The target was a PEP-CTERM protein-sorting domain-containing protein from Burkholderiales.

Target sequence: MKLKSLVLAAALLPAFGSAFAEDITIDLIGGPNVYSALVGNTHTEGAFSDTFTFTGFSGAGTVFAGLINNAAPWSDVSFTEVTLNGVDVNTADLGPLSIAAILGQDVTGPLTLVVSGTVTGDVATYGGNFTVTAVPEPATYGMLAGGLGVLAFAARRRKQQ

Starting binder sequence: SKEEKMLALLLQMKEVADRNSDFSDSIEKKIEATSSEKEIEKLIKENADYSAKSQIELQNLFNQIVAVYQSQ

Predicted complex (target, then binder):
């Protein structure tokens, strides 16, 4: 078995062995209503666990994401556990298609996505789009709209709402 | 139903992935059949280009699943 494409890919990877945990910081782009980024990674054969920490969003929101591996005969990703802020993400293995799907998970605060899985073959890649739709804060927004900020409303609220 | 539409889209994703797997298998066989470095480099690029198109199609289908899920 001679996989010259995988040998070339391996020569471009950092010199590290089997299971490897990576910490990756990603800036979410866009706003104020919808934020997005591309997420993914490439691993050599064996188990992996990637931690993605997102910046640029810290409010309340709803996440949609699809992480996809499209297997080749010489390489495959199988997701073993995927979590967003500690909540399990649905995964499926449909022949050469491996997917981890987030379909409308409500979140608040910083976002952390942990992707754990295995690579079969010399090297494989997974990836996809990660999207956060911000949830407006009606009470806070109403206070801002009602006079300047929460505190214009709170200046009025010092007489009890 | 919403669930039927999402399943149909997921099955379309599987079909795209199956076609990509078949193409990659044919490329692997061609790489193993040659000792030419230039041919191997060309074949690697062909596979990368095809797989990139497949990945885009898969993401578009997933985005359609999201759109169906969000429809009221």
């Amino acid at each position: 078995m001679k996989l010259k494409s995988l040998v070339l890919a391996a020569a471009l990877l950092p010199a590290f062995g089997s299971a490897f945990a990576e910490d990756i910081t990603i800036d979410l782009i866009g706003g104020p209503n919808v934020y997005s980024a591309l997420v993914g990674n490439t691993h050599t054969e064996g188990a992996f666990s990637d931690t993605f920490t997102f910046t640029g969003f810290s409010g309340a929101g709803t996440v949609f994401a699809g992480l996809i591996n499209n297997a080749a005969p010489w390489s495959d990703v199988s997701f073993t556990e995927v979590t967003l802020n500690g909540v399990d993400v649905n995964t499926a293995d449909l022949g050469p298609l491996s997917i981890a799907a987030i379909l409308g998970q409500d979140v608040t605060g910083p976002l952390t996505l942990v992707v754990s899985g295995t690579v079969t073959g010399d090297v494989a890649t997974y990836g996809g789009n990660f999207t956060v739709t911000a949830v407006p804060e009606p009470a806070t927004y109403g206070m801002l709209a009602g006079g300047l900020g929460v505190l214009a409303f709170a200046a009025r609220r010092r007489k009890q709402q | 139903s919403k669930e039927e539409k999402m399943l149909a889209l997921l099955l379309q994703m599987k079909e795209v992935a199956d076609r990509n797997s078949d193409f990659s298998d044919s490329i692997e066989k061609k790489i193993e059949a040659t000792s030419s470095e230039k041919e191997i480099e060309k074949l690697i690029k062909e596979n990368a280009d095809y797989s990139a198109k497949s990945q885009i199609e898969l993401q578009n289908l997933f985005n359609q699943i999201v759109a169906v899920y969000q429809s009221q």

Every structure and binding outcome described here was predicted by computation, not measured.

The first step put alanine in place of the binder's Leu58 and glutamate in place of Gln59, and was predicted to impair binding severely. On the binder's second helix, Leu58 had rested against target Ile68, Asn70 and Leu97, while Gln59 had hydrogen-bonded to the backbone of target Asn129. No reliable complex emerged. Alanine removes most of leucine's nonpolar bulk, and glutamate lacks glutamine's side-chain hydrogen-bond donor, so either could have been responsible.

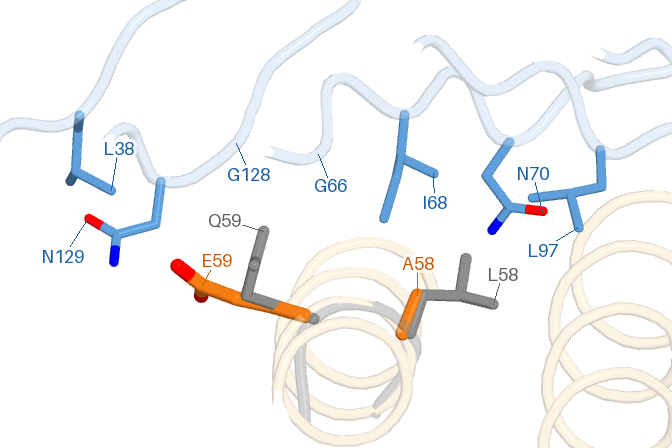
Alanine in place of Leu58 and glutamate in place of Gln59, overlaid on the earlier pose, with old side chains gray, new ones orange and target residues, including Ile68, Leu97 and Asn129, blue. Only one of the repeated predictions is pictured each time, with dashes for its possible hydrogen bonds; the text follows the consensus of the predictions, so the two can differ.

Aspartate in place of Ala17, asparagine in place of Gln55 and serine in place of Val66 brought a large predicted loss, again without a dependable pose. Ala17, on the binder's first helix, had nestled against target Pro96 and Leu97, Val66 had met target Phe64, and Gln55 had only grazed the target. Polar groups at the nonpolar contacts were a plausible cause, and the starting design remained the running best.

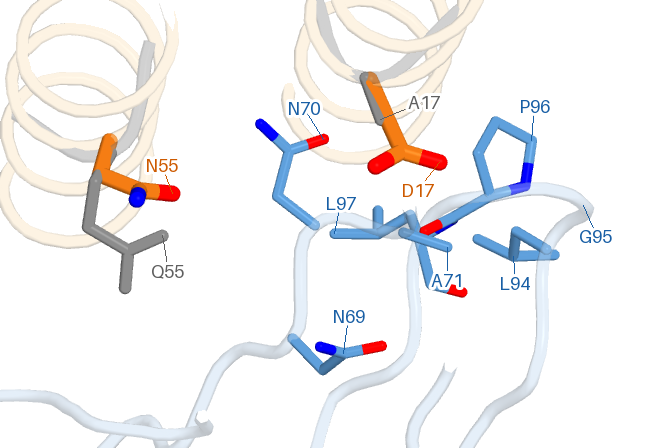
Aspartate in place of Ala17 and asparagine in place of Gln55, overlaid on the earlier pose with target Asn70, Pro96 and Leu97.

Lysines in place of Ile40 and Glu46 left predicted binding essentially unchanged. Neither position on the second helix had a persistent target contact before or after, which probably explained why added positive charge mattered so little. The pair was not kept.

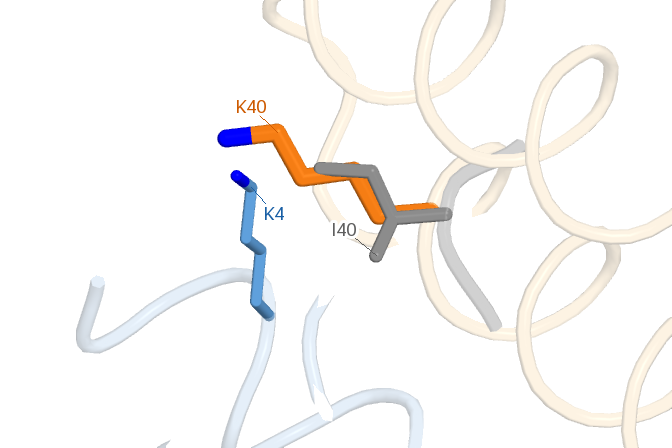
Lysine in place of Ile40, with target Lys4.

Next came glutamate in place of Asp18, phenylalanine in place of Ser24 and tyrosine in place of Asp25, which together were predicted to improve binding. All lay on the first helix. Ser24 had touched target Pro73 and Trp74, whereas Phe24 lay against Asn70, Ala72 and Trp74. Glu18 and Tyr25 kept their predecessors' contacts with target Pro96 and Pro73, respectively, and the backbone of binder Ala17 gained a hydrogen bond to target Asn70. Aromatic rings plausibly suited a loop bearing proline and tryptophan, though this step could not apportion credit. The variant became the running best.

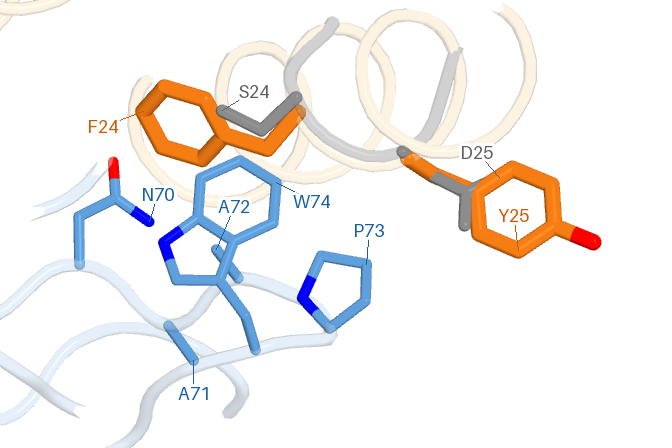
Phenylalanine in place of Ser24 and tyrosine in place of Asp25, with the old binder overlaid on the new pose beside target Asn70 through Trp74.

With threonine in place of Gln55 and arginine in place of Gln59, the binder was predicted to bind far more weakly. In the running best, these glutamines had hydrogen-bonded to the target backbone at Gly127 and Asn129, respectively. The variant could not be placed reliably. Threonine may have been too short or arginine too bulky, and both were discarded.

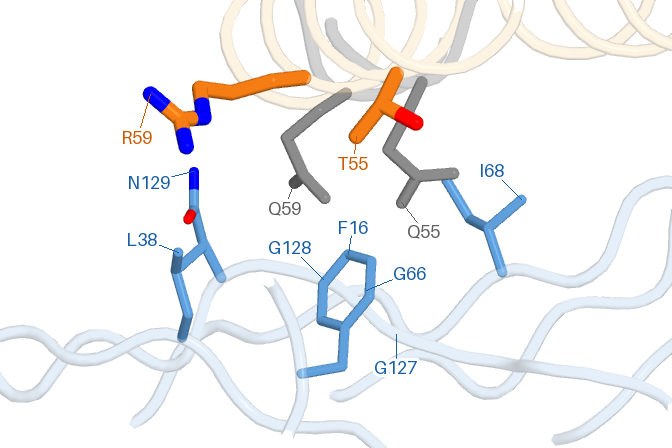
Threonine in place of Gln55 and arginine in place of Gln59, overlaid on the earlier pose with target Gly127, Gly128 and Asn129.

Lysines in place of Leu7 and Ala67 made no appreciable difference to predicted binding. Binder Leu7 had touched target Ala155, but Lys7 found no lasting partner, and position 67 had none in either form. The Ala155 contact appeared dispensable, and the running best stood.

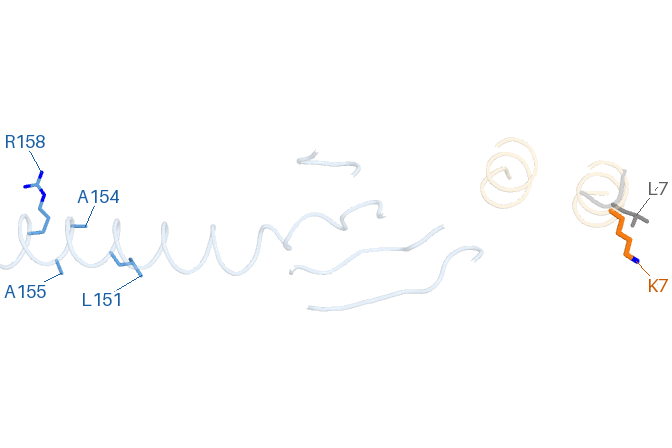
Lysine in place of Leu7, with target Leu151, Ala155 and Arg158.

Methionine in place of Leu10, on the first helix, was also neutral in the prediction. Leucine had met target Leu94, Leu148, Leu151 and Ala152, of which methionine retained Leu94 and Leu148. A flexible nonpolar side chain evidently served about as well here, but it was not adopted.

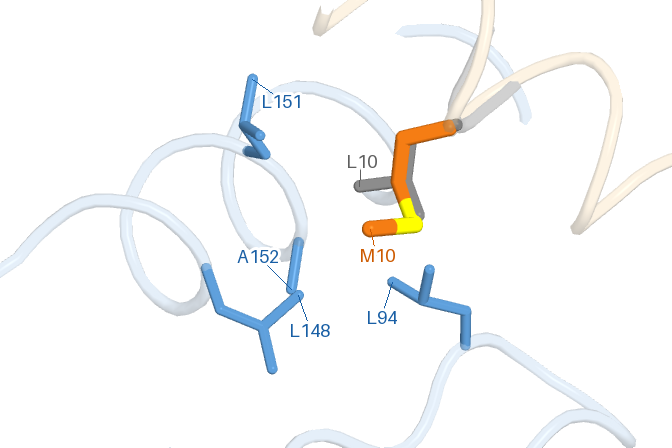
Methionine in place of Leu10, with target Leu94, Leu148, Leu151 and Ala152.

Restoring serine in place of Phe24 was predicted to impair binding. Serine still reached target Trp74 but lost the ring's contacts with Asn70 and Ala72, and the hydrogen bond from binder Ala17 to target Asn70 disappeared. Because Glu18 and Tyr25 were still present, this step isolated a contribution from phenylalanine, probably its broad coverage of the loop. Phe24 stayed.

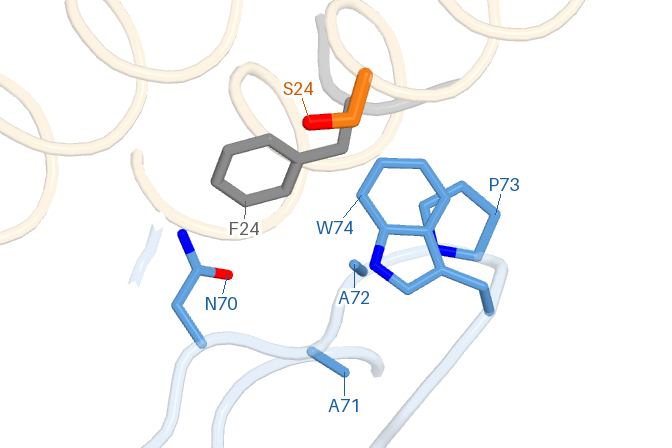
Serine in place of Phe24, with target Asn70, Ala72 and Trp74.

Asparagine in place of Leu11, serine in place of Ala17 and glutamate in place of Phe24 gave a predicted loss. Position 11 remained at the fringe of the interface. Ser17 kept alanine's contacts and hydrogen-bonded to target Asn70 and the Leu97 backbone. Glu24 touched target Pro73 and Trp74 but left Asn70 and Ala72, while binder Asn20 lost its hydrogen bond to Asn70. Removal of the ring was a likely contributor, given the preceding step. None of these replacements was retained.

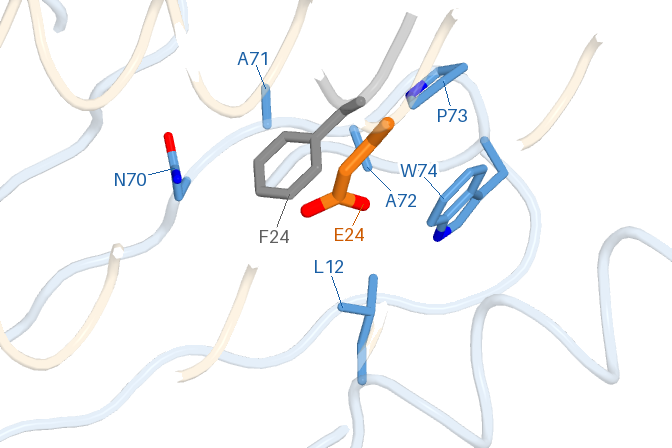
Glutamate in place of Phe24, with target Asn70, Ala72, Pro73 and Trp74.

Threonine in place of Ile40 and isoleucine in place of Ala52 produced a predicted gain. On the second helix, Ile40 had brushed target Lys4, whereas Thr40 had no regular contact. Ala52 had lacked a partner, and the larger Ile52 just reached Ala11 and Leu12 in a target helix. Binder Asn47 also gained a hydrogen bond to the backbone of target Leu8. These modest changes did not clearly explain the gain or single out either replacement. Both entered the running best.

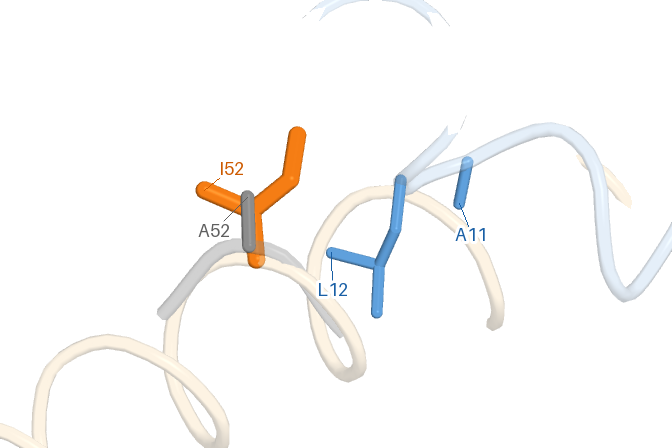
Isoleucine in place of Ala52, with target Ala11 and Leu12.

With tyrosine in place of Ser21, on the first helix, the binder was predicted to bind more tightly. Serine had hydrogen-bonded to target Asn70 and the Ala71 backbone and had touched Pro96. Tyrosine gave up those bonds but spread across Ala71, Ala72, Pro73 and Pro96. A ring spanning both proline-bearing loops apparently outweighed the lost polar contacts, which also included the bond from binder Asn47 to target Leu8. Tyr21 was carried forward.

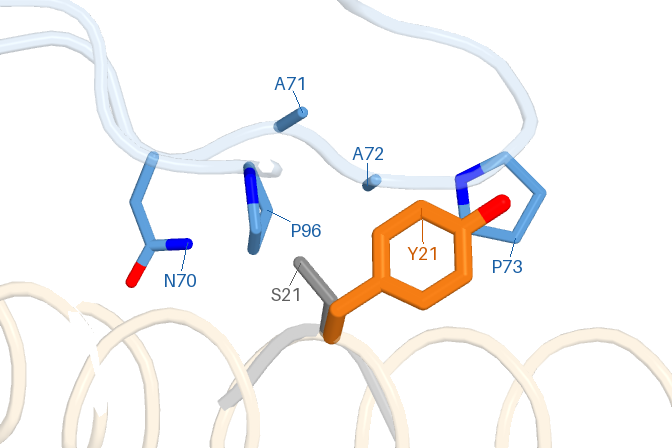
Tyrosine in place of Ser21, with target Ala71, Ala72, Pro73 and Pro96.

Tyrosine in place of Asn63, on the second helix, left predicted binding about level. Asparagine had only skimmed target Asn129. Tyrosine lay against Phe64 and Thr131 and hydrogen-bonded to Thr131 and the backbones of Phe64 and Asn129, while binder Met13 lost contact with target Leu97. The contacts did not explain why so much added interaction brought no benefit, and Asn63 was retained.

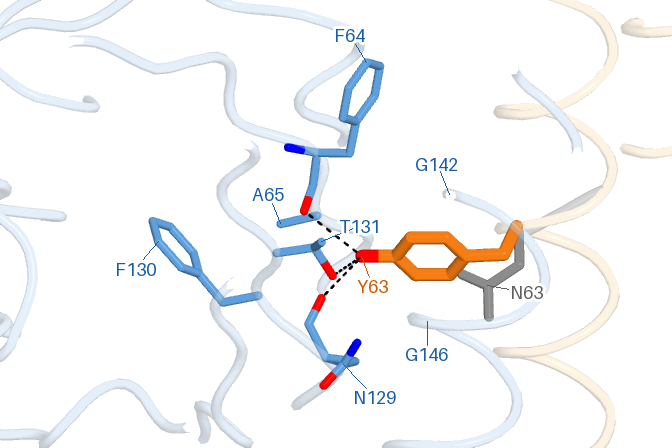
Tyrosine in place of Asn63, with the old binder overlaid on the new pose beside target Phe64, Asn129 and Thr131.

Phenylalanine in place of Leu10, tyrosine in place of Gln55 and arginine in place of Gln70 yielded neither a predicted gain nor a loss. Phe10 preserved the contact with target Leu94, and Arg70 the contact with target Phe64. Tyr55 traded glutamine's hydrogen bond to the Gly127 backbone for contact with target Leu12, Phe16 and Gly128. That bond therefore seemed replaceable, at least in this combination. The running best was unchanged.

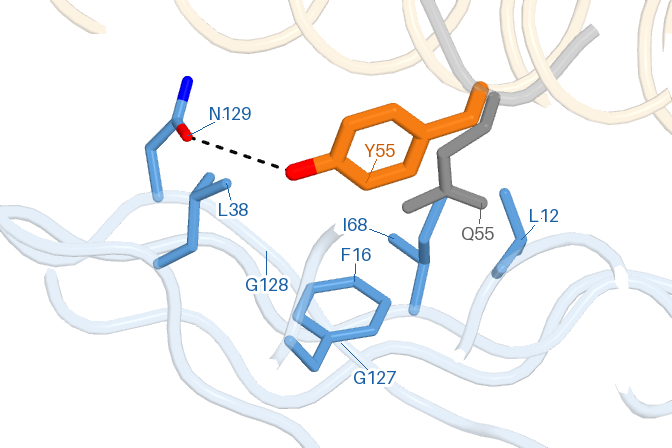
Tyrosine in place of Gln55, with target Leu12, Phe16, Gly127 and Gly128.

Lysine in place of Leu10 was predicted to weaken binding. Leucine had sat against target Leu94, which lysine scarcely reached, and binder Met13 lost contact with target Ile68. New contacts elsewhere did not compensate. Since methionine and phenylalanine had been tolerated, the position seemed to require nonpolar character more than a particular shape. Leu10 stayed.

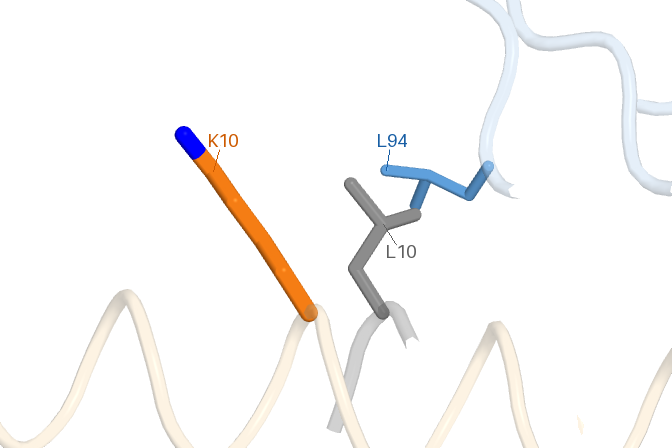
Lysine in place of Leu10, with target Leu94.

Lysine in place of Ala17 and leucine in place of Phe24 were predicted to impair binding greatly. Lys17 still met target Pro96 and Leu97 and formed a hydrogen bond to the Asn69 backbone, but binder positions 17 and 20 both lost their bonds to target Asn70. Leu24 kept phenylalanine's contacts with target Ala72 and Trp74. A long, charged side chain may have crowded alanine's site, although the missing ring could also have mattered. Neither replacement was kept.

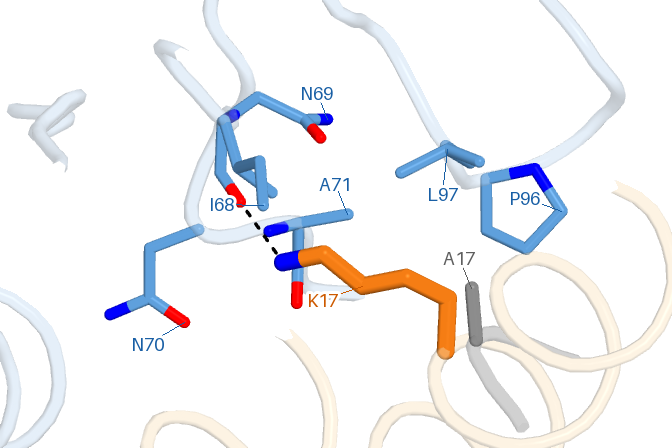
Lysine in place of Ala17, with target Asn69, Asn70, Pro96 and Leu97.

Asparagine in place of Phe24, glutamate in place of Thr40 and asparagine in place of Gln59 led to a large predicted loss. Asn24 still touched target Ala72 and Trp74, though with less surface to offer, and Glu40 lacked even threonine's glancing contact with target Lys4. The shorter Asn59 lost glutamine's hold on target Gly128 and Asn129 and merely grazed Ile68. The bond from binder Ala17 to target Asn70 also vanished. Positions 24 and 59 were the likelier causes, and the variant was set aside.

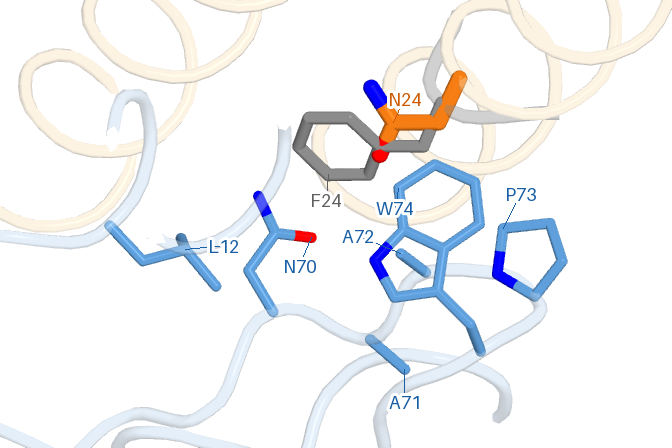
Asparagine in place of Phe24, with target Ala72, Pro73 and Trp74.

The best design overall was the one that introduced Tyr21, and it also carried Glu18, Phe24, Tyr25, Thr40 and Ile52. It was predicted to bind far more tightly than the starting design, with a confidently modelled interface.

Final binder sequence: SKEEKMLALLLQMKEVAERNYDFFYSIEKKIEATSSEKETEKLIKENADYSIKSQIELQNLFNQIVAVYQSQ

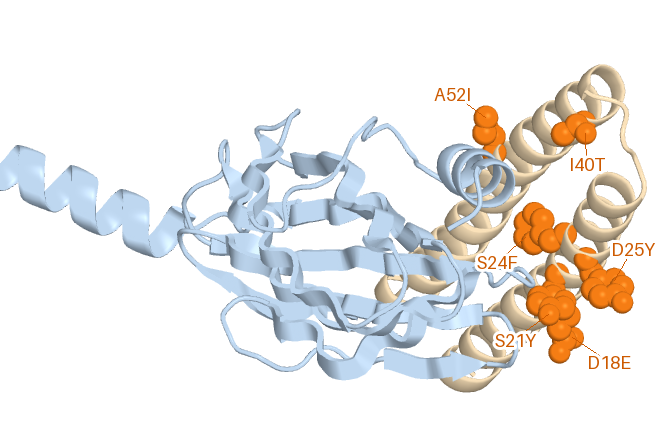
The final complex, with the target pale blue, the binder pale orange and side chains that differ from the start shown as orange spheres.

The predictions favored aromatic side chains at binder positions 21 and 24, covering the target loop from Ala71 to Trp74 and neighboring Pro96, and each was supported by a single replacement. They also favored a nonpolar residue at position 10 against target Leu94. Alanine at 17, with its backbone bonded to target Asn70, and glutamine at 59, reaching the Asn129 backbone, appeared worth preserving: every variant that altered either had weaker predicted binding, although always alongside other replacements.

On the target's strands, the modelled interface relied on nonpolar or aromatic side chains: binder Met13 and Leu58 against Ile68, Phe62 against Ala65, Gly66, Ile99, Ala101 and Leu103, and Val66 and Tyr69 against Phe64. Of these, only Leu58 and Val66 were varied, and never alone. Binder positions 7, 40, 46 and 67 tolerated lysine. The predictions argued against lysine at 10 and serine at 24 and, less directly, against charge at 17, other nonaromatic residues at 24, and giving up Leu58, Gln59 or Val66.